# Mutating a nanobody against glycine cleavage system H protein

The target is the glycine cleavage system H protein from Hyphomicrobiales.

Target sequence: MLRFTEEHEWLKLDGEIATVGITSHAAEQLGDLVFVELPKVGAVLTKGEAAAVVESVKAASDVYAPLDGEVTEINEAVVAAPETVNADPQGAGWLYRMRLKDPSAMEALMDEAAYAAFPK

Starting nanobody, numbered sequentially along the chain: QVQLQESGGGLVQAGGSLRLSCAASGTISKIYVMGWYRQAPGKERELVASITRLGRTNYADSVKGRFTISRDNAKNTVYLQMNSLKPEDTAVYYCAVGLSYLEFRRGEPDYWGQGTQVTVSS

A model of the two together, with the target as the first chain:
């Protein structure tokens, strides 16, 4: 199940584990990334708090926790090579995975058609 | 504009401890990195320690295991606990704040404090 937020994050749910990243729209707006900071494995995230930080040559920006949960895995490859996020934001450019507190909260997020229609 | 207010410097005997603090105030964009530089007489200013918005730390090799950096994001305040001080740690310590991690690490933070003297006697 793939869902999107108004903050330009994507979530892909498999069981109770969601993979989280930024959309191609967000990656294009930021420009080429030169720095990525990810949450610690085991971190308990509340929706809306800063979960990751990305920096391009233009600016640093927060990536917000899209839902409540606990971080189970981080993508070390994007820390080593931040440009991977720009090259493949919904694939190799994933940021972290988390166990959702309430997986049904995914149902309230935008699907792909709703996100495409969302004013940007 | 951001103002940095440092405190905690002074004179201490070798082996002693000091705790520096620095509060950022004013019109603040998000602060992505905070840290401390130092400059001894006749030497270049050097990075001592930094801490990112999410709490990741970096230390100069000369202070690892002796100094601990921490930050309080709600107060925009950074702290440096300095233990097992040596005469070689004598310097003016400058609080520094950055809106860019990479420029901060290159010695180009966006804002500098006025500096606080730390003097370690033998």
């Amino acid at each position: 199940m793939l869902r999107f937020t108004e903050e330009h994050e994507w979530l892909k749910l498999d069981g109770e584990i969601a993979t989280v990243g930024i959309t191609s729209h967000a990656a294009e707006q930021l420009g080429d990334l030169v720095f990525v900071e990810l949450p610690k494995v085991g971190a308990v995230l509340t929706k809306g708090e800063a979960a990751a930080v990305v920096e391009s040559v233009k600016a640093a920006s927060d990536v917000y926790a899209p839902l409540d949960g606990e971080v189970t895995e981080i993508n070390e490859a994007v820390v080593a090579a931040p440009e991977t996020v720009n090259a493949d934001p919904q694939g190799a450019g994933w940021l972290y995975r988390m166990r959702l507190k309430d997986p049904s909260a995914m149902e309230a997020l935008m699907d792909e058609a709703a996100y495409a229609a969302f004013p940007k | 504009q951001v103002q940095l207010q440092e405190s905690g410097g002074g004179l201490v005997q070798a082996g002693g401890s000091l705790r520096l603090s620095c509060a950022a105030s004013g019109t603040i964009s998000k602060i992505y990195v905070m840290g401390w530089y130092r400059q001894a007489p006749g030497k270049e200013r050097e990075l001592v320690a930094s801490i990112t918005r999410l709490g990741r730390t970096n230390y100069a090799d000369s202070v690892k295991g002796r100094f601990t950096i921490s930050r309080d994001n709600a107060k925009n305040t950074v702290y440096l606990q300095m233990n097992s001080l040596k005469p070689e740690d004598t310097a003016v310590y400058y609080c520094a704040v950055g809106l860019s991690y990479l420029e901060f690490r290159r010695g180009e933070p966006d804002y500098w404090g006025q500096g606080t003297q730390v003097t370690v006697s033998s």

Every structure and binding effect here is a computer prediction, not a measurement.

## The CDR loops on the target's strands

The first variant carries L102F in CDR3, and its predicted binding is far weaker than that of the starting design, our incumbent. The original leucine rests against V34 on a target strand. With phenylalanine, the nanobody has no reliable pose. The rigid ring may be too bulky here, though there are no new contacts to check that against.

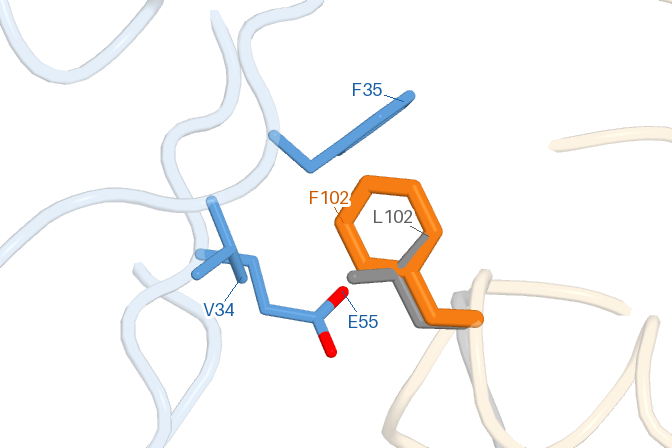
L102F near target V34, F35 and E55, with the variant laid onto the earlier pose (old side chain gray, new one orange, target residues blue). Each close-up shows one of several predicted models, with close polar atoms joined by dashes; some don't hold up in repeat predictions, and the text doesn't count them.

Next, Y32F in CDR1 and S100D in CDR3 together underperform badly in silico. The nanobody's Y32 lies across target V53, A60 and S61 and hydrogen-bonds to target D62, while its S100 hydrogen-bonds to target E55. No dependable pose emerges for the variant. Phenylalanine lacks tyrosine's hydroxyl, and aspartate would bring a negative charge up to a glutamate, so either could be responsible.

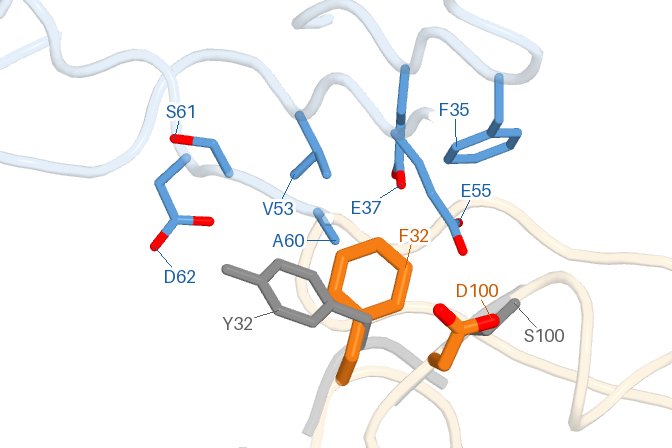
Y32F and S100D with target V53, E55, A60, S61 and D62.

Pairing L54I in CDR2 with S100I gives a variant predicted to bind much more weakly. The incumbent's L54 sits against target E37, A52 and V53. Isoleucine branches closer to the backbone, which might spoil that fit, and at position 100 it cannot replace serine's hydrogen bond. The pose is again uncertain, and the two effects cannot be separated.

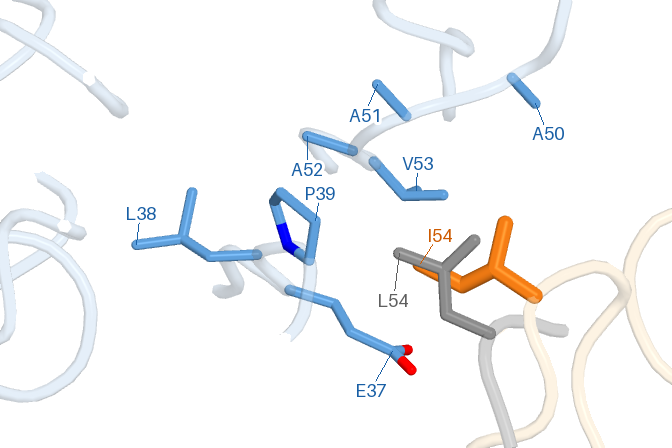
L54I with target E37, A50, A51, A52 and V53.

## Around target E37 and D62

With R56N in CDR2 and Y101V in CDR3, predicted binding is stronger. Arginine only grazes target E37, whereas the shorter asparagine packs against it and forms a hydrogen bond. Valine keeps both of tyrosine's contacts, packing on target F35 and bonding through its backbone to target E55, so the ring seems dispensable.

Nearby, the nanobody's L54 picks up target A51, while its R53 lets go of target V53. Neither mutation can take sole credit, and both carry forward in the new incumbent.

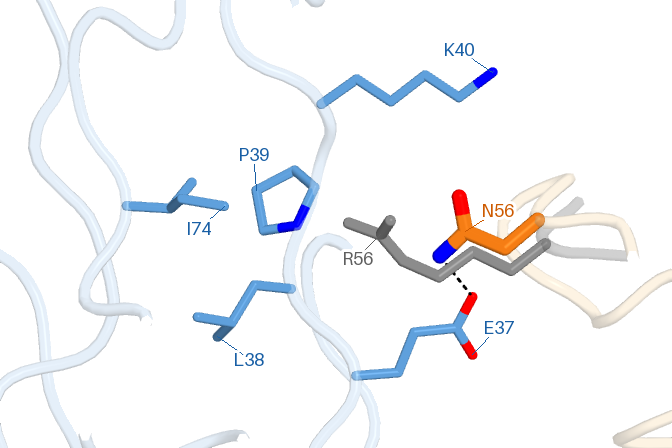
R56N with target E37, L38, P39 and K40.

A variant with Y32K and G55R underperforms the incumbent by a wide margin in silico. Lysine keeps tyrosine's packing partners and makes a salt bridge to target D62, but the nanobody's K30 loses its own bridge to D62 and its hydrogen bond to target Y64. The two lysines may be competing for one carboxylate.

The new arginine, like the glycine before it, only brushes target K40. The nanobody's N56 gains a bond to the backbone of target L38, while its L102 slips off target V34.

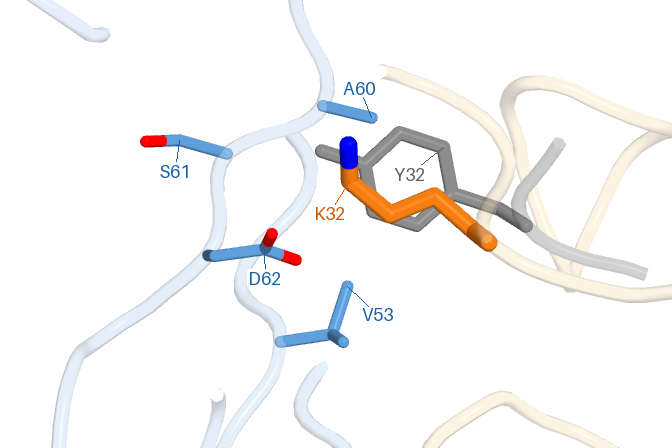
Y32K with target V53, A60, S61 and D62.

Predicted binding is also far weaker for N56P plus L99E in CDR3. Proline cannot donate asparagine's hydrogen bond to target E37, and it constrains the loop. The nanobody docks differently, with P56 against target E55 and A60. Its L99 makes only a glancing contact with A60 in the incumbent, and the replacement glutamate finds no lasting partner.

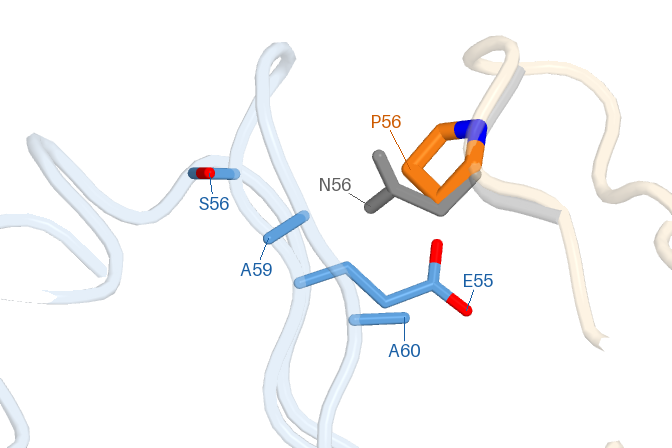
N56P with target E55, S56, A59 and A60, the old binder laid onto the new pose.

## CDR2 and the target's A50 to V53 patch

L54R, on its own, is predicted to bind far more weakly. The leucine covers target E37, A50, A51, A52 and V53, a surface made mostly of small hydrophobic side chains. Arginine ends up on target V34 in a different pose. Burying a charged group on that patch is probably too costly, even with a glutamate at its edge.

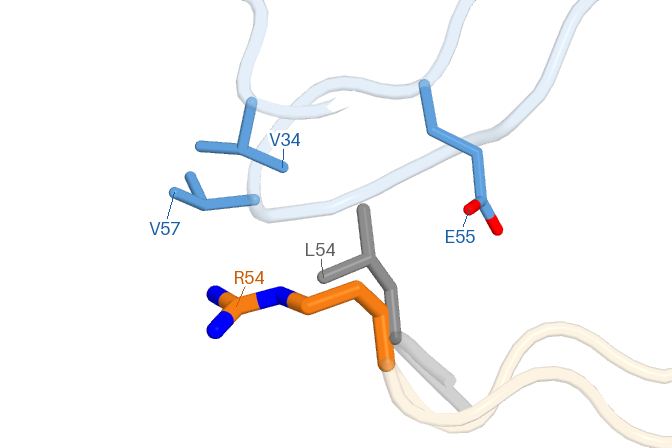
L54R with target V34, E55 and V57, the old binder laid onto the new pose.

T52L and L54F, both in CDR2, leave predicted binding about unchanged. Leucine gives up threonine's hydrogen bond to target E37 but packs on both E37 and target F35. Phenylalanine covers the same patch as L54, and the backbones of nanobody positions 53 and 54 now bond to E37. Meanwhile, the nanobody's K30 loses its bond to target Y64. Gains and losses may simply cancel, and the incumbent stays.

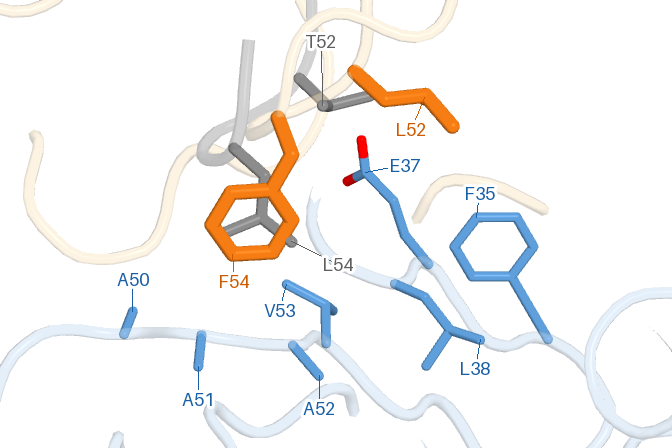
T52L and L54F with target F35, E37, A50, A52 and V53.

The combination of N56W and L102V outperforms the incumbent in silico. Tryptophan trades asparagine's hydrogen bond with target E37 for one to the backbone of target L38, and packs on both E37 and target K40. Their long side chains offer carbon surface that can suit a flat ring. In CDR3, valine touches target F35 where leucine touches V34.

The nanobody also gains backbone hydrogen bonds from L54 to E37 and from G55 to K40, and its K30 packs on target D62. A snugger CDR2 is a plausible explanation, although valine may contribute too. This variant becomes the incumbent.

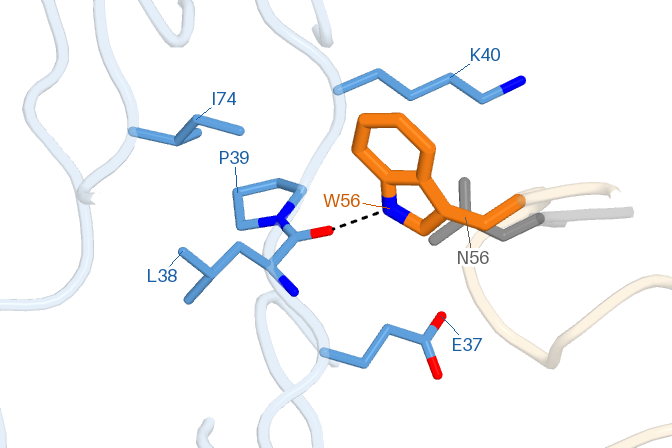
N56W with target E37, L38, P39 and K40.

When T52I accompanies L54F, predicted binding is much weaker. In the incumbent, T52 hydrogen-bonds to target E37, and L54 spans the hydrophobic patch and reaches target L38. The variant has no trustworthy pose. Phenylalanine is tolerated alongside L52 in the earlier variant, so isoleucine's shape or crowding with the newer W56 could be the problem.

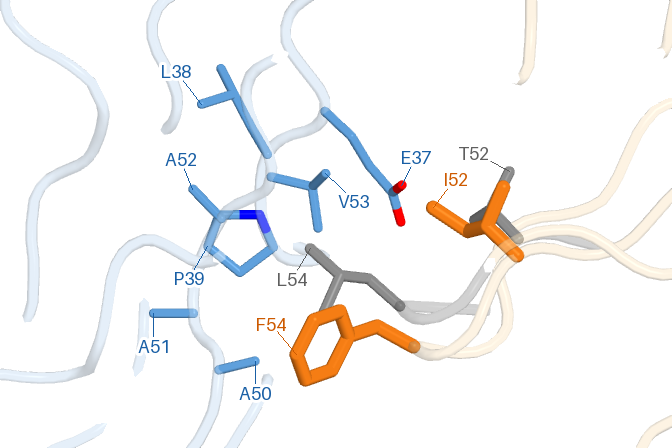
T52I and L54F with target E37, L38, A50, A52 and V53, the variant laid onto the earlier pose.

## Target E55 and the neighbouring strands

The single mutation S100R underperforms in silico. Serine's hydrogen bond to target E55 disappears. Arginine instead lies along target E55, V57 and A59 and bonds to the backbone of V57, without forming a salt bridge. It touches more of the target, but those contacts apparently do not repay the lost bond and the cost of immobilizing a long side chain.

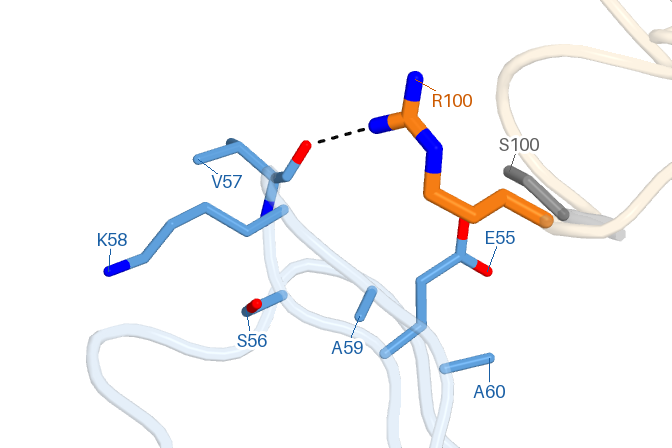
S100R with target E55, V57 and A59.

T52Y alone is predicted to bind more tightly. Tyrosine drops threonine's hydrogen bond to target E37 while still packing against that residue. The nanobody's R53 gains a backbone bond to E37 and returns to target V53, and its V102 shifts from target F35 to V34. The ring may help by settling the loop against the strand. Y52 joins the incumbent.

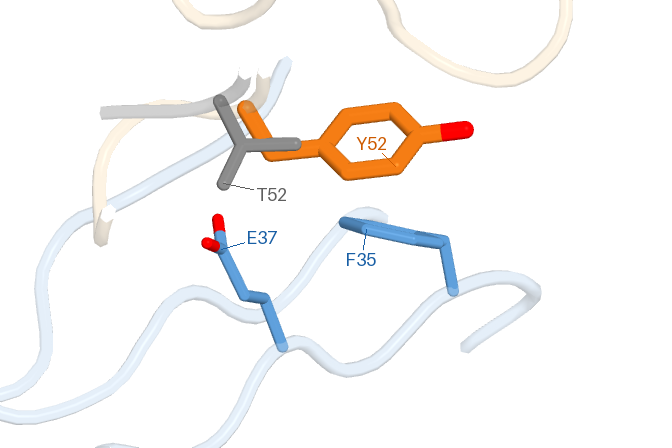
T52Y with target F35 and E37.

For Y32W with E103D in CDR3, predicted binding is weaker. Tryptophan still covers target V53, A60 and S61, but it only packs against target D62, where tyrosine makes a hydrogen bond. Neither acidic residue at nanobody position 103 holds a steady contact, yet the adjacent V102 loses its backbone bond to target E55. Either missing bond could matter.

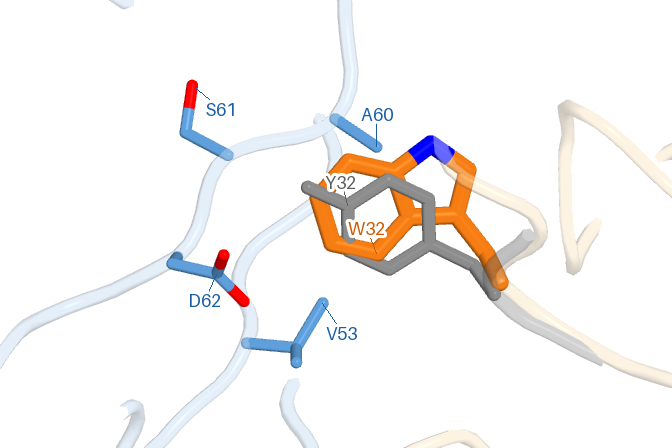
Y32W with target V53, A60, S61 and D62.

The L54H variant falls far behind the incumbent in silico. Leucine packs on target E37, L38, A50, A52 and V53, and its backbone bonds to E37. Histidine yields no convincing pose. Since phenylalanine can occupy this site in one variant, polarity is a likelier cause than ring size.

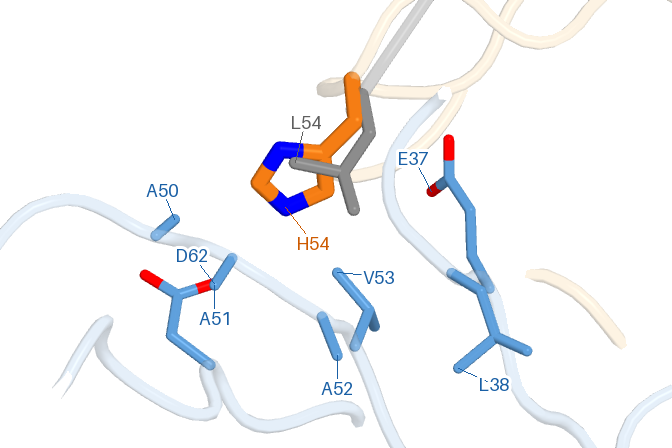
L54H with target E37, L38, A50, A52 and V53, the variant laid onto the earlier pose.

W56N combined with S100R performs about as well as the incumbent in silico. Asparagine gives up tryptophan's packing on target K40, keeps the bond to target L38's backbone and adds hydrogen bonds to target E37. The nanobody's G55 switches its backbone bond from K40 to E37, and its Y52 reaches target F35.

Arginine again swaps serine's bond to target E55 for contacts along E55, V57 and A59, while the nanobody's V102 stops packing on E55. Because S100R alone underperforms on the earlier incumbent, asparagine may be compensating, though Y52 could also change the balance. Neither mutation is kept.

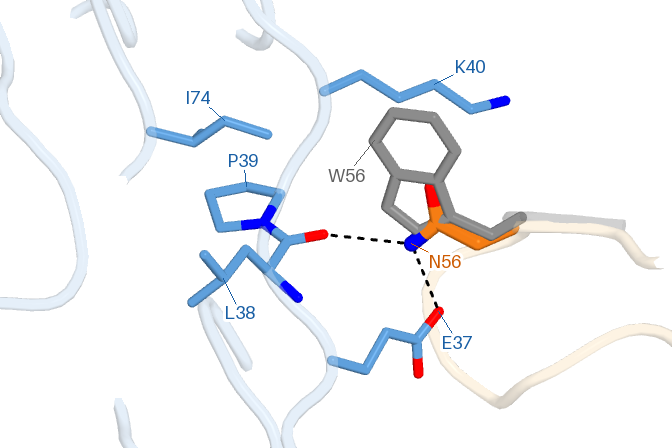
W56N with target E37, L38, P39 and K40.

## The whole interface

The best design is the incumbent carrying T52Y, R56W, Y101V and L102V. It has a confidently modelled interface, and its predicted binding is far stronger than the starting nanobody's.

Final sequence: QVQLQESGGGLVQAGGSLRLSCAASGTISKIYVMGWYRQAPGKERELVASIYRLGWTNYADSVKGRFTISRDNAKNTVYLQMNSLKPEDTAVYYCAVGLSVVEFRRGEPDYWGQGTQVTVSS

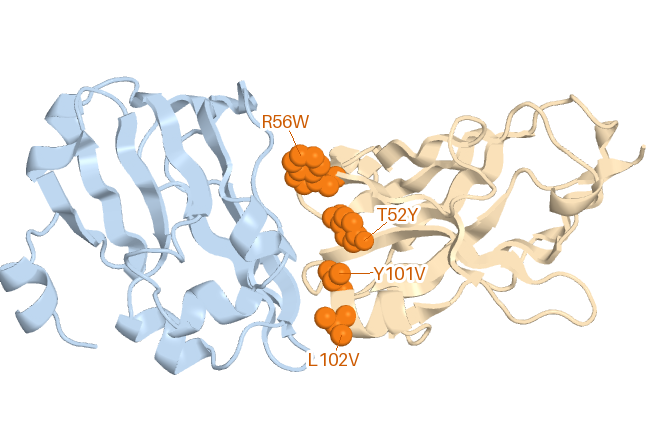
The final complex, with the target pale blue, the binder pale orange and side chains that differ from the start as orange spheres.

The predictions favor a CDR2 that fits closely around target E37. The nanobody's Y52 and W56 pack against that glutamate, while the backbones of R53 and L54 hydrogen-bond to it. Position 56 also bonds to target L38's backbone, and asparagine may be a workable alternative there. Position 54 wants a hydrophobic side chain for the target's alanine and valine patch, with leucine the safest choice.

At target D62, the favored arrangement is salt bridges from the nanobody's K30 and R53, plus a hydrogen bond from Y32. Every variant that replaces this tyrosine underperforms, though each carries a second mutation. In CDR3, the predictions favor serine at 100 to bond with target E55, followed by compact valines at 101 and 102. These cover target F35 and V34 and bond to E55 through their backbones, while the nanobody's R105 adds packing on F35.

The clearest things to avoid are arginine or histidine at nanobody position 54 and phenylalanine at 102. Adding positive charge near this acidic surface is no shortcut either, as no variant that introduces lysine or arginine is predicted to beat its incumbent.